# Shaping a nanobody against a RelE/ParE family toxin

The target was a RelE/ParE family toxin from a type II toxin-antitoxin system of the Bacteroidota/Chlorobiota group, and the binder was a 125-residue nanobody. Every structure and binding effect described here was predicted by computation, not measured.

Target sequence: MKVISSQKFEKDLNKFPKITIDRIITKIKDLETGKENLDIRKLKSGSDYRLRVGDYRIIFEYDKLENETVILLHTVIHRKDAYK

Starting nanobody: QVQLVESGGGSVQAGGSLRLSCAASGNTSSLYDMGWFRQGPGKEREGVASISLFLGSTYYTDSVKGRFTISQDNAKNTIYLQMNSLKPEDTAMYFCAGADSPRLRSFLSGGASYWGRGTQVTVSS

Predicted complex (target, then binder):
């Protein structure tokens, strides 16, 4: 499933240290390839989902592009900021 | 610390095809994205196509969608640009570029950190 980024996601990702960036990118690859046992939950409002990566949350949604379902990455945040 | 070397440029007639290659060397483990930019006569340099080296996600400027395909060979630290249905407007110096932080879709908007010397593509009518 194709992964499409946003400017906000890229800006937020680049605030983290390289080791954290690499962990997040690895999990995005797992999401793209449809690996099992990913910690994904649908958020209660809107169409967004979250993928948990340690202390971080990747916020994304599914959408359609040219008759294919794609993953739109919205942001990545630390868990402490996810409850606000 | 990263060197990018392009190859595969040349002259073709309109409707023809070319395949560009860009080999990365040096500290290649620091690269997140690679891609192609071009600069035509009297024009500003513009993004053409990019690929996320980790995700495999590809991005294209509108004028090349459906005609150009970017791909990678991670074992060789090399990306390719297959250019089909070439038009005279595609005539430009083509530069390979790389980023040492993840740029993804914003790579084509000027997110590159490393540049190759360029390879000329000329499309005659």
């Amino acid at each position: 499933m194709k992964v499409i980024s946003s400017q906000k996601f890229e800006k937020d990702l680049n605030k983290f240290p390289k080791i954290t960036i690499d962990r997040i990118i690895t999990k995005i690859k797992d999401l793209e390839t449809g690996k099992e046992n990913l910690d994904i939950r649908k958020l209660k409002s809107g169409s967004d989902y979250r993928l948990r990566v340690g202390d971080y949350r990747i916020i994304f949604e599914y959408d359609k592009l040219e008759n294919e379902t794609v993953i739109l990455l919205h942001t990545v945040i630390h868990r402490k900021d996810a409850y606000k | 610390q990263v060197q990018l070397v392009e190859s595969g440029g040349g002259s073709v007639q309109a409707g023809g095809s070319l395949r560009l290659s860009c080999a990365a060397s040096g500290n290649t483990s620091s690269l997140y994205d690679m891609g192609w930019f071009r600069q035509g006569p009297g024009k500003e340099r513009e993004g053409v196509a990019s690929i996320s080296l980790f995700l495999g996600s590809t991005y294209y400027t509108d004028s090349v969608k459906g005609r150009f395909t970017i791909s990678q060979d991670n074992a060789k630290n090399t990306i390719y640009l297959q250019m089909n249905s070439l038009k005279p407007e595609d005539t430009a110096m083509y530069f390979c570029a790389g980023a040492d932080s993840p740029r993804l879709r914003s790579f084509l908007s000027g997110g590159a950190s490393y540049w190759g010397r360029g390879t000329q593509v000329t499309v005659s009518s």

Residues are numbered sequentially along each chain, not by an antibody scheme. The starting design lay against the target's helices with all three binding loops, the CDRs. In CDR1, Tyr32 hydrogen-bonded to the target's Lys18 and Asp22 and rested on Ile21 and Ile25. In CDR2, Phe54 met the target's Ile25, and Leu55 met Ile28 and Lys29. In CDR3, Pro102 nestled among the target's Leu13, Asn14, Ile21 and Ile25, while Leu104, Arg105 and Ser106 gathered around Ser5 and Glu10.

Each step placed mutations in the template, the best nanobody so far, and compared the variant with it.

## Step 1: Phe54Tyr + Ser101Arg + Leu104Phe

Phe54Tyr + Ser101Arg + Leu104Phe gave what was predicted to be a better binder. Ser101 had only grazed the target's Asn14, whereas arginine lay along it and hydrogen-bonded to the Phe16 backbone. Phe104 traded the target's Glu10 for Phe9 and Leu13, more natural company for an aromatic ring, and Tyr54 stayed on Ile25. The binder's Arg103 gained a salt bridge to Glu10, while Arg105 lost its hydrogen bonds. The credit could not be divided, and all three mutations entered the template.

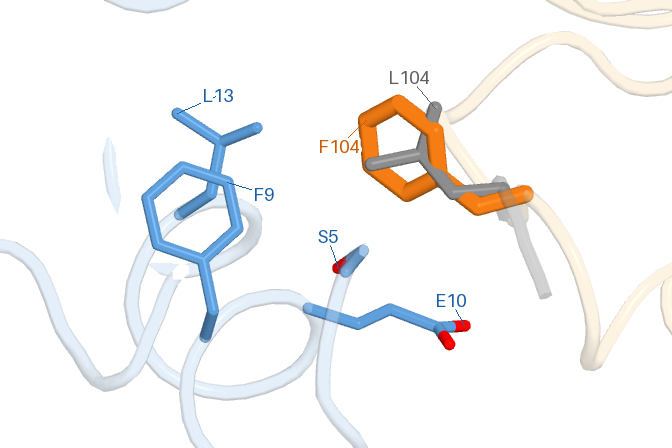
Leu104Phe beside Ser5, Phe9, Glu10 and Leu13, with the old side chain gray, the new one orange and target residues blue. Throughout, dashed lines are the polar contacts of just the one model drawn; a bond that most other predictions lack is treated as absent in the text.

## Step 2: Tyr32Arg

With Tyr32Arg, the nanobody was expected to bind worse. Arginine formed a salt bridge with the target's Asp22 but gave up tyrosine's hydrogen bond to Lys18 and its packing against Ile21 and Ile25. A charge pair was apparently poor payment for a ring that served polar and greasy neighbours at once. Tyr32 stayed.

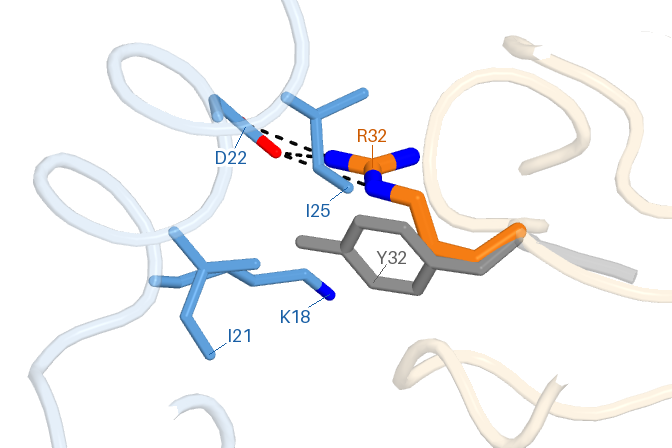
Tyr32Arg with the target's Lys18, Ile21, Asp22 and Ile25.

## Step 3: Tyr54Trp + Thr58Gly + Pro102Val

The Tyr54Trp + Thr58Gly + Pro102Val variant and the template were predicted to bind about equally. Trp54 added the target's Asp22 to its Ile25 contact, while Val102 kept Leu13, Ile25 and the backbone hydrogen bond to Asn14 but let go of Ile21. Position 58 had no lasting contact either way. Gains and losses may have cancelled, and the template was unchanged.

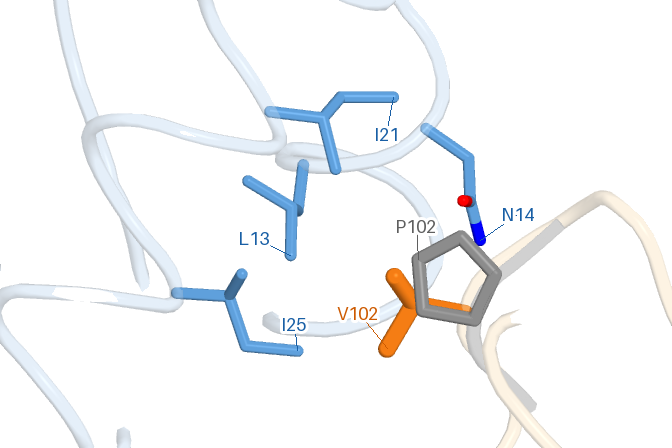
Pro102Val with the target's Leu13, Asn14, Ile21 and Ile25.

## Step 4: Tyr32Val + Tyr59Trp + Pro102Ala

The Tyr32Val + Tyr59Trp + Pro102Ala variant was predicted to lose a great deal of affinity and could not be placed reliably on the target. Tyr59 had made no stable contact, but Tyr32 and Pro102 had both covered the target's Ile21 and Ile25. Shrinking both probably left that patch poorly filled, and the variant was dropped.

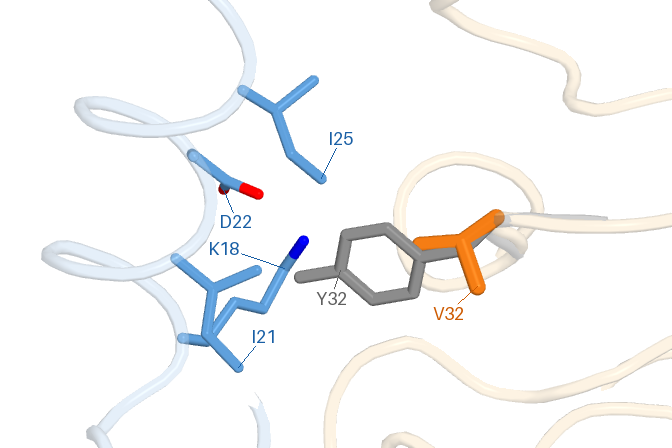
Tyr32Val, laid onto the earlier design's pose, with the target's Lys18, Ile21, Asp22 and Ile25.

## Step 5: Arg101Val + Phe104Leu + Ala112Pro

Arg101Val + Phe104Leu + Ala112Pro made the nanobody bind far worse in the prediction, leaving no trustworthy arrangement. Valine could not repeat arginine's hydrogen bond to the target's Phe16, and leucine removed the ring beside Phe9 and Leu13. Ala112 had no regular target contact, though proline there might have distorted CDR3. None was kept.

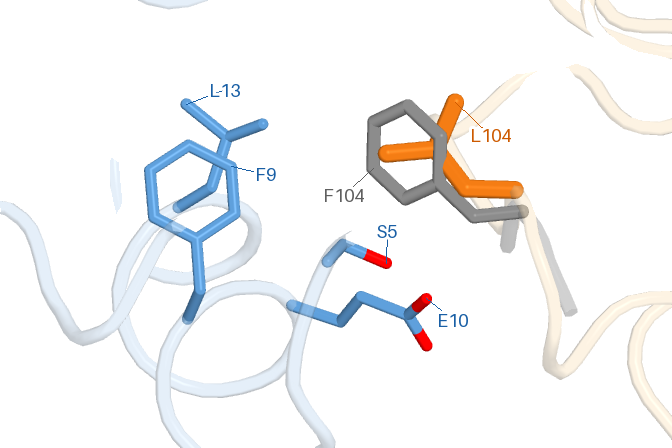
Phe104Leu with the target's Ser5, Phe9, Glu10 and Leu13.

## Step 6: Tyr54Lys + Leu55Ala + Tyr59Phe

Placed in the template, Tyr54Lys + Leu55Ala + Tyr59Phe shifted predicted binding unfavorably. Lys54 replaced a ring on the target's Ile25 with a positive charge near Lys18. Ala55 lost leucine's hold on Ile28 and Lys29, and position 59 remained without a firm contact. Repulsion and lost packing were both plausible causes, and the template stood.

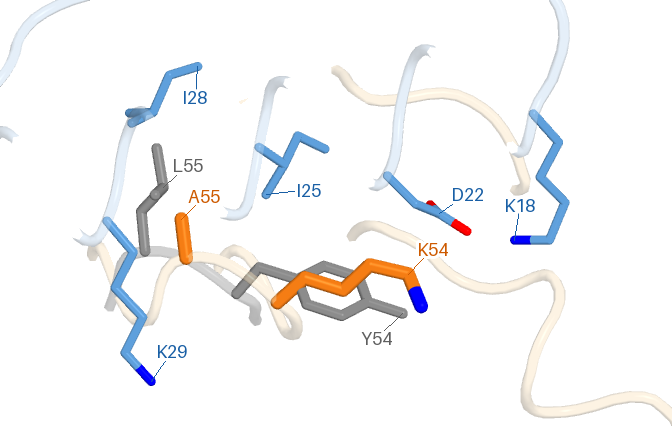
Leu55Ala and Tyr54Lys with the target's Lys18, Asp22, Ile25, Ile28 and Lys29.

## Step 7: Arg101Phe + Pro102Val + Arg103Tyr

Arg101Phe + Pro102Val + Arg103Tyr produced a much poorer predicted binder. Phe101 still leaned on the target's Asn14 but lost the bond to Phe16, Tyr103 merely brushed Glu10 where arginine had formed a salt bridge, and Val102 lost Ile21 and Ile25. Since valine had been tolerated in step 3, the missing arginines were the likelier cause. The variant was set aside.

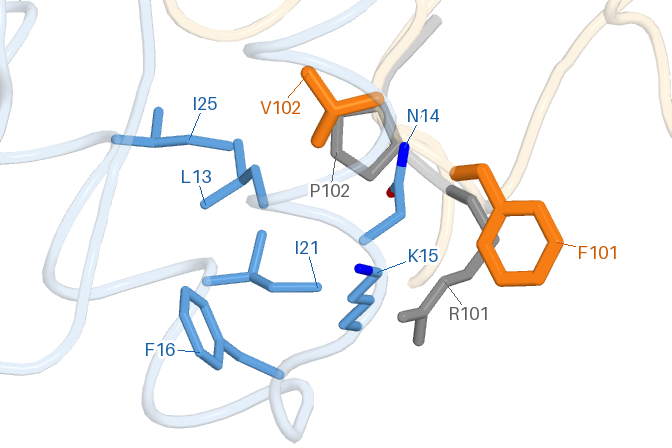
Pro102Val and Arg101Phe with the target's Leu13, Asn14, Phe16, Ile21 and Ile25.

## Step 8: Tyr54Trp + Ser57Asn + Thr58Gly

With Tyr54Trp + Ser57Asn + Thr58Gly, the nanobody was expected to bind better. Ser57 had hardly reached the target's Val3, but the longer asparagine hydrogen-bonded to that strand residue's backbone. Trp54 stayed on Ile25, and Gly58 had no consistent contact. Trp54 and Gly58 had also appeared in the neutral step 3, which pointed toward Asn57 without isolating it. All three joined the template.

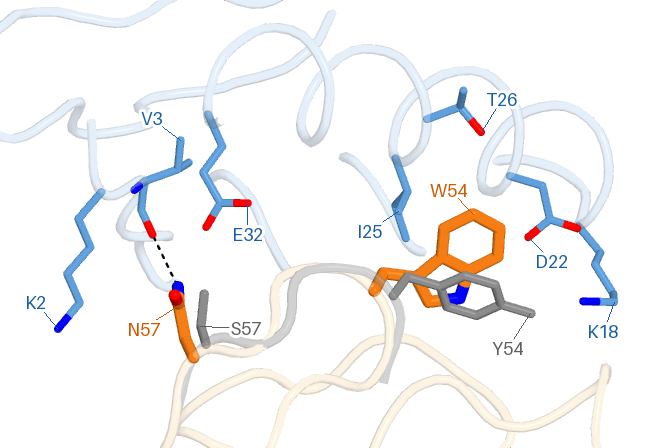
Tyr54Trp and Ser57Asn with target residues including Val3, Asp22, Ile25 and Glu32.

## Step 9: Ser29Pro + Tyr32Leu + Pro102Asn

Against the template, Ser29Pro + Tyr32Leu + Pro102Asn was predicted to bind far more weakly, with no dependable docking. Ser29 had only skimmed the target's Lys18. Leu32 lacked tyrosine's hydroxyl for bonding to Lys18 and Asp22, and Asn102 brought a polar group to a largely greasy site. Any of the three could have contributed, and none was retained.

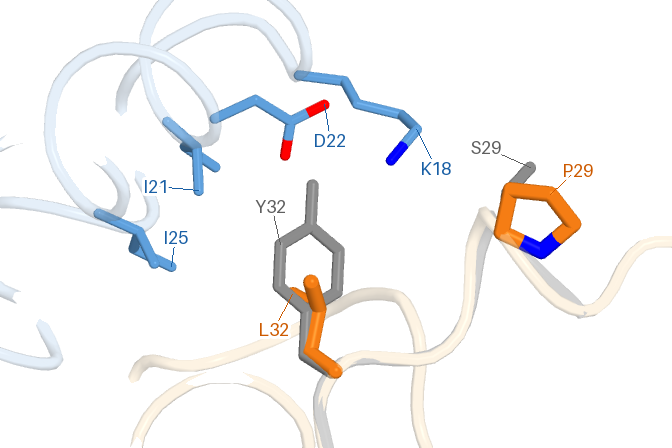
Tyr32Leu and Ser29Pro, laid onto the earlier design's pose, with the target's Lys18, Ile21, Asp22 and Ile25.

## Step 10: Ser106Glu

The Ser106Glu variant was predicted to lose affinity. Serine had hydrogen-bonded to the target's Glu10, whereas glutamate found no lasting partner, probably because the two acids repelled each other. The binder's Tyr59 picked up Glu10, but Asn57 lost its bond to the target's Val3 and Pro102 lost Asn14. Ser106 stayed.

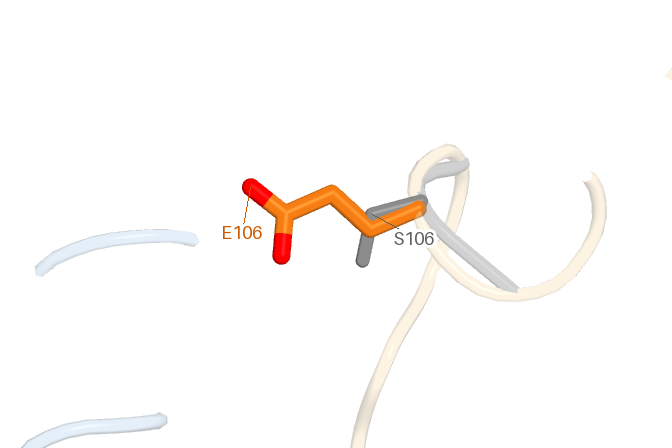
Ser106Glu, with the old binder laid onto the new pose and no target residue close enough to be drawn.

## Step 11: Trp54Glu + Leu55Phe + Pro102Ser

Trp54Glu + Leu55Phe + Pro102Ser made modelled binding far worse, and the nanobody's position became uncertain. Trp54 and Pro102 had both covered the target's Ile25, a job poorly suited to an acid and a small polar residue. Phe55 added bulk where leucine had met Ile28, with unknown effect. The template was kept.

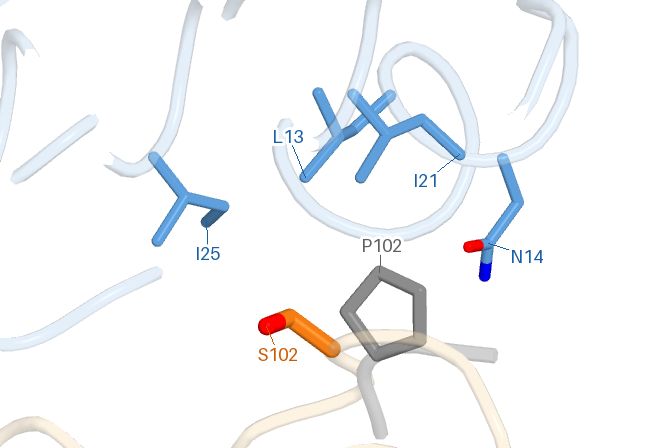
Pro102Ser with the target's Leu13, Asn14, Ile21 and Ile25.

## Step 12: Trp54Phe + Arg101Phe + Phe104Leu

Trp54Phe + Arg101Phe + Phe104Leu shifted predicted binding sharply for the worse, yielding no credible complex. Phe54 and Leu104 restored starting residues that had once contacted the target, so suspicion fell on Phe101. It could not reproduce arginine's hydrogen bonds to the target's Asn14 and Phe16, although losing the ring at 104 may also have mattered. Nothing was carried forward.

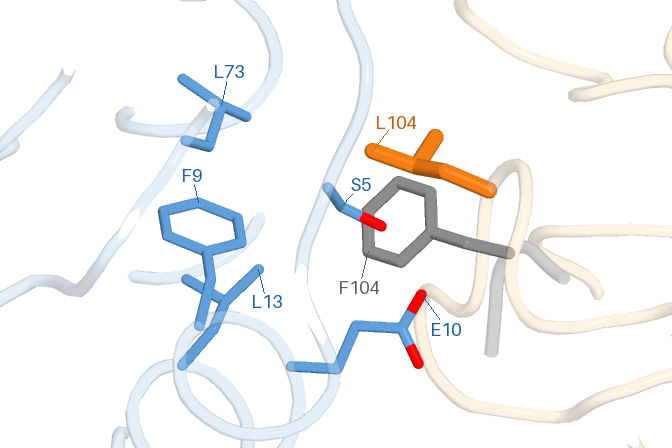
Phe104Leu with the target's Ser5, Phe9, Glu10, Leu13 and Leu73.

## Step 13: Ser29Gln + Tyr32Arg + Arg103Tyr

Ser29Gln + Tyr32Arg + Arg103Tyr was likely a poorer binder, according to the prediction. Gln29 lost serine's faint touch on the target's Lys18. Arg32 paired with Asp22 and kept Ile25 but lost Lys18 and Ile21, while Tyr103 gave up the Glu10 salt bridge. The nanobody shifted, breaking Asn57's bond to the target's Val3. The result echoed step 2, and the variant was discarded.

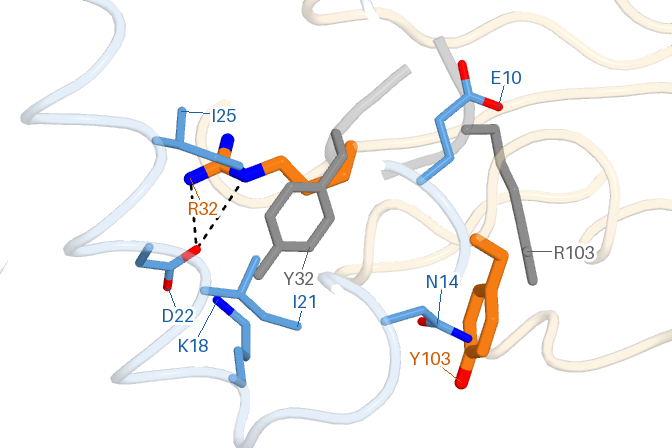
Tyr32Arg and Arg103Tyr with the target's Glu10, Asn14, Lys18, Ile21, Asp22 and Ile25.

## Step 14: Arg101Tyr

With Arg101Tyr, the nanobody was expected to bind far worse, and no convincing placement emerged. Arginine had hydrogen-bonded to the target's Asn14 side chain and to the backbone of Asn14 and Phe16. A rigid ring presumably could not match that flexible reach to backbone oxygens. This single mutation showed how much the template relied on Arg101, which stayed.

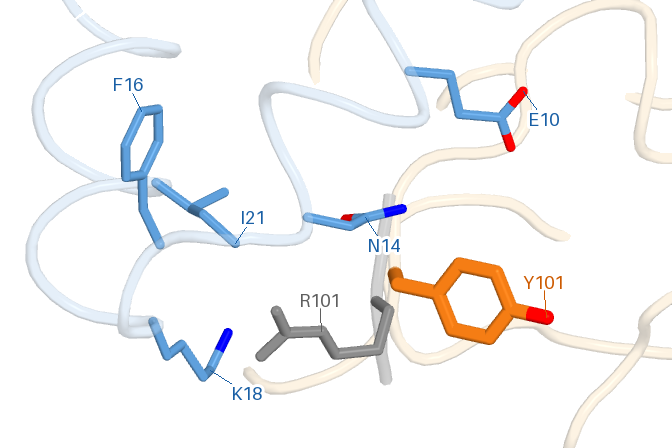
Arg101Tyr with the target's Glu10, Asn14, Phe16, Lys18 and Ile21.

## Step 15: Pro102Val

Compared with the template, the Pro102Val variant was predicted to bind more tightly. Valine kept the target's Leu13 and the backbone hydrogen bond to Asn14, but lost Ile21 and Ile25, and the binder's Arg101 lost its bonds to Asn14. Elsewhere, the binder's Ser29, Trp54 and Asn57 gained contacts with the target's Lys18, Asp22 and Glu32, respectively.

The local contacts did not explain the gain; releasing proline's constraint may have let the nanobody settle differently. Val102 entered the template, although it had brought no net benefit in other combinations in steps 3 and 7.

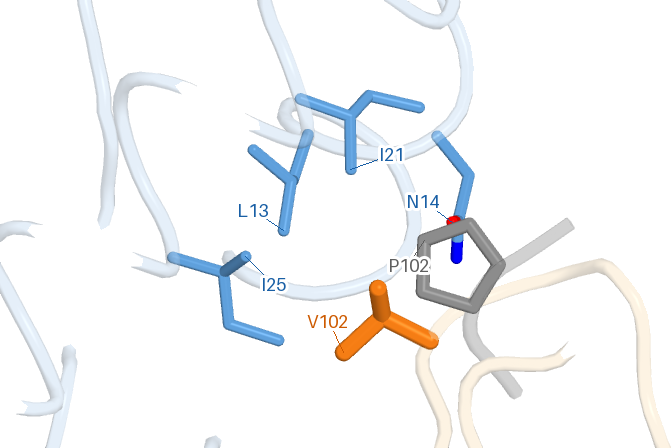
Pro102Val with the target's Leu13, Asn14, Ile21 and Ile25.

## Step 16: Leu55Glu + Phe104Trp + Ser106Asn

The Leu55Glu + Phe104Trp + Ser106Asn variant was predicted to lose much of its affinity. Glu55 abandoned the target's Val3, Ile28 and Lys29 and put a negative charge beside Glu32. Trp104 spread onto Phe9, Leu13 and Ile28 but left Val3 and Ile25, while Asn106 preserved the bond to Glu10. The acid at 55 was the most obvious suspect, though it was not tested alone. All three were rejected.

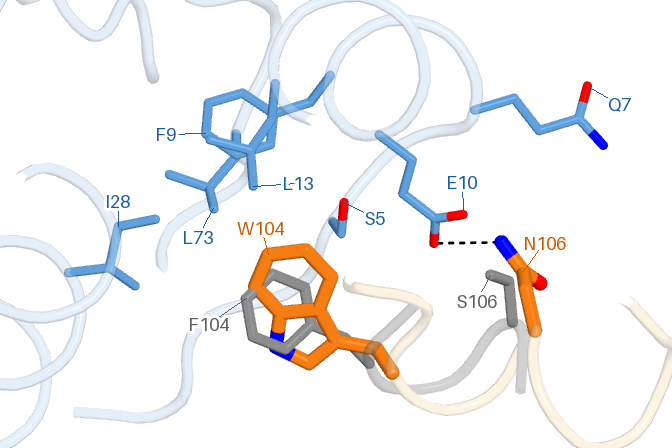
Phe104Trp and Ser106Asn with target residues including Ser5, Phe9, Glu10, Leu13, Ile28 and Leu73.

## Step 17: Val102Ser

Val102Ser made predicted binding far worse and left the complex poorly defined. Serine could in principle keep the backbone bond to the target's Asn14, but it lacked valine's hydrophobic bulk against Leu13. That suggested a need for nonpolar filling, consistent with the earlier variants carrying alanine, asparagine or serine here. Val102 stayed.

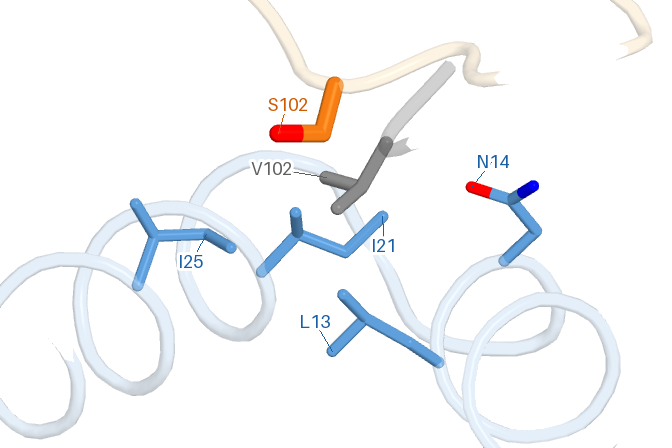
Val102Ser with the target's Leu13, Asn14, Ile21 and Ile25.

## Step 18: Trp54Arg + Asn57Thr + Gly58Thr

Trp54Arg + Asn57Thr + Gly58Thr moved predicted binding strongly in the unfavorable direction. Arg54 kept the target's Ile25 and formed a salt bridge with Asp22. Thr57 kept Lys2 and Glu32 but lost the Val3 backbone bond, and Thr58 lost glycine's backbone bond to Lys2. The new charge pair apparently could not offset a looser grip on the start of the target's chain, and the template stood.

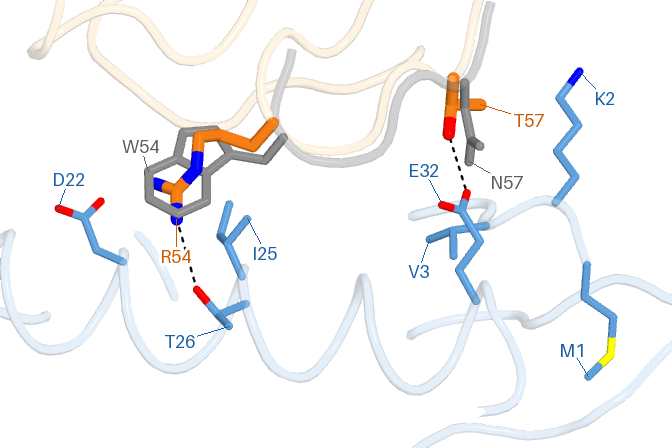
Trp54Arg and Asn57Thr with target residues including Lys2, Val3, Asp22, Ile25 and Glu32.

## Step 19: Thr28Val + Asn57Thr + Arg101Val

Thr28Val + Asn57Thr + Arg101Val gave a far poorer predicted binder. Position 28 had no persistent contact before or after. Thr57 again missed the target's Val3 backbone, and Val101 only grazed Asn14, where arginine had rested. Both shorter side chains probably lacked reach, and the variant was not adopted.

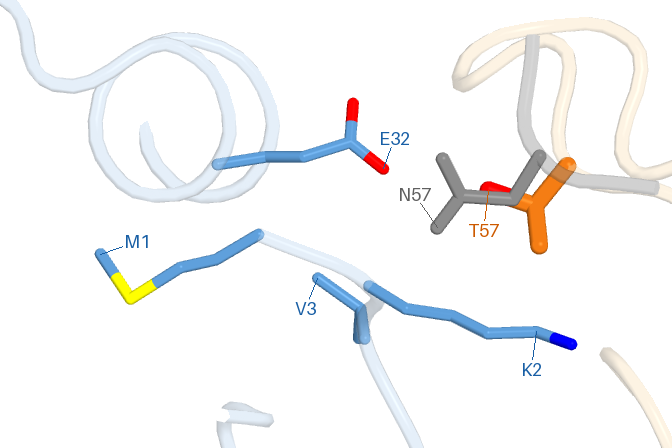
Asn57Thr with the target's Met1, Lys2, Val3 and Glu32.

## The final design and what the target wants

The best design came from step 15. It carried Phe54Trp + Ser57Asn + Thr58Gly + Ser101Arg + Pro102Val + Leu104Phe relative to the start and was predicted to bind far better, with a confidently modelled interface.

Final nanobody: QVQLVESGGGSVQAGGSLRLSCAASGNTSSLYDMGWFRQGPGKEREGVASISLWLGNGYYTDSVKGRFTISQDNAKNTIYLQMNSLKPEDTAMYFCAGADRVRFRSFLSGGASYWGRGTQVTVSS

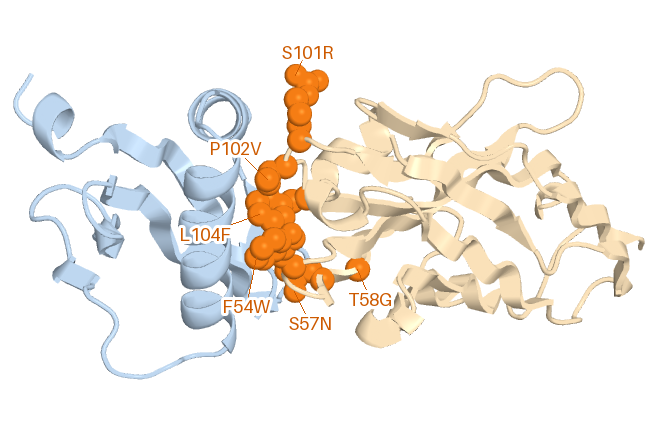
The whole final complex, with the target pale blue, the binder pale orange and side chains that differ from the start as orange spheres.

The predictions favored covering the target's hydrophobic surface while satisfying its polar rim. In CDR1, that meant Tyr32, with its ring on the target's Ile21 and hydrogen bonds to Lys18 and Asp22. In CDR2, they favored an aromatic residue at 54 over the target's Ile25, leucine at 55 against Val3, Ile28 and Lys29, and Asn57 and Gly58 bonding to Val3 and Lys2. These CDR2 preferences came only from combined mutations.

In CDR3, the clearest predicted preferences were for a long arginine at 101 beside the target's Asn14 and a compact hydrophobic residue at 102 against Leu13, preferably valine in the final context. The favored design also had Phe104 on the target's Val3, Ile25 and Leu73, with Arg103 and Ser106 answering Glu10.

The predictions disfavored small or polar residues at 102, rings or valine at 101, and like charges near the target's Glu10, Lys18 or Glu32. Nor did they reward trading an aromatic ring for a salt bridge to Asp22: every variant that did so was predicted to bind worse.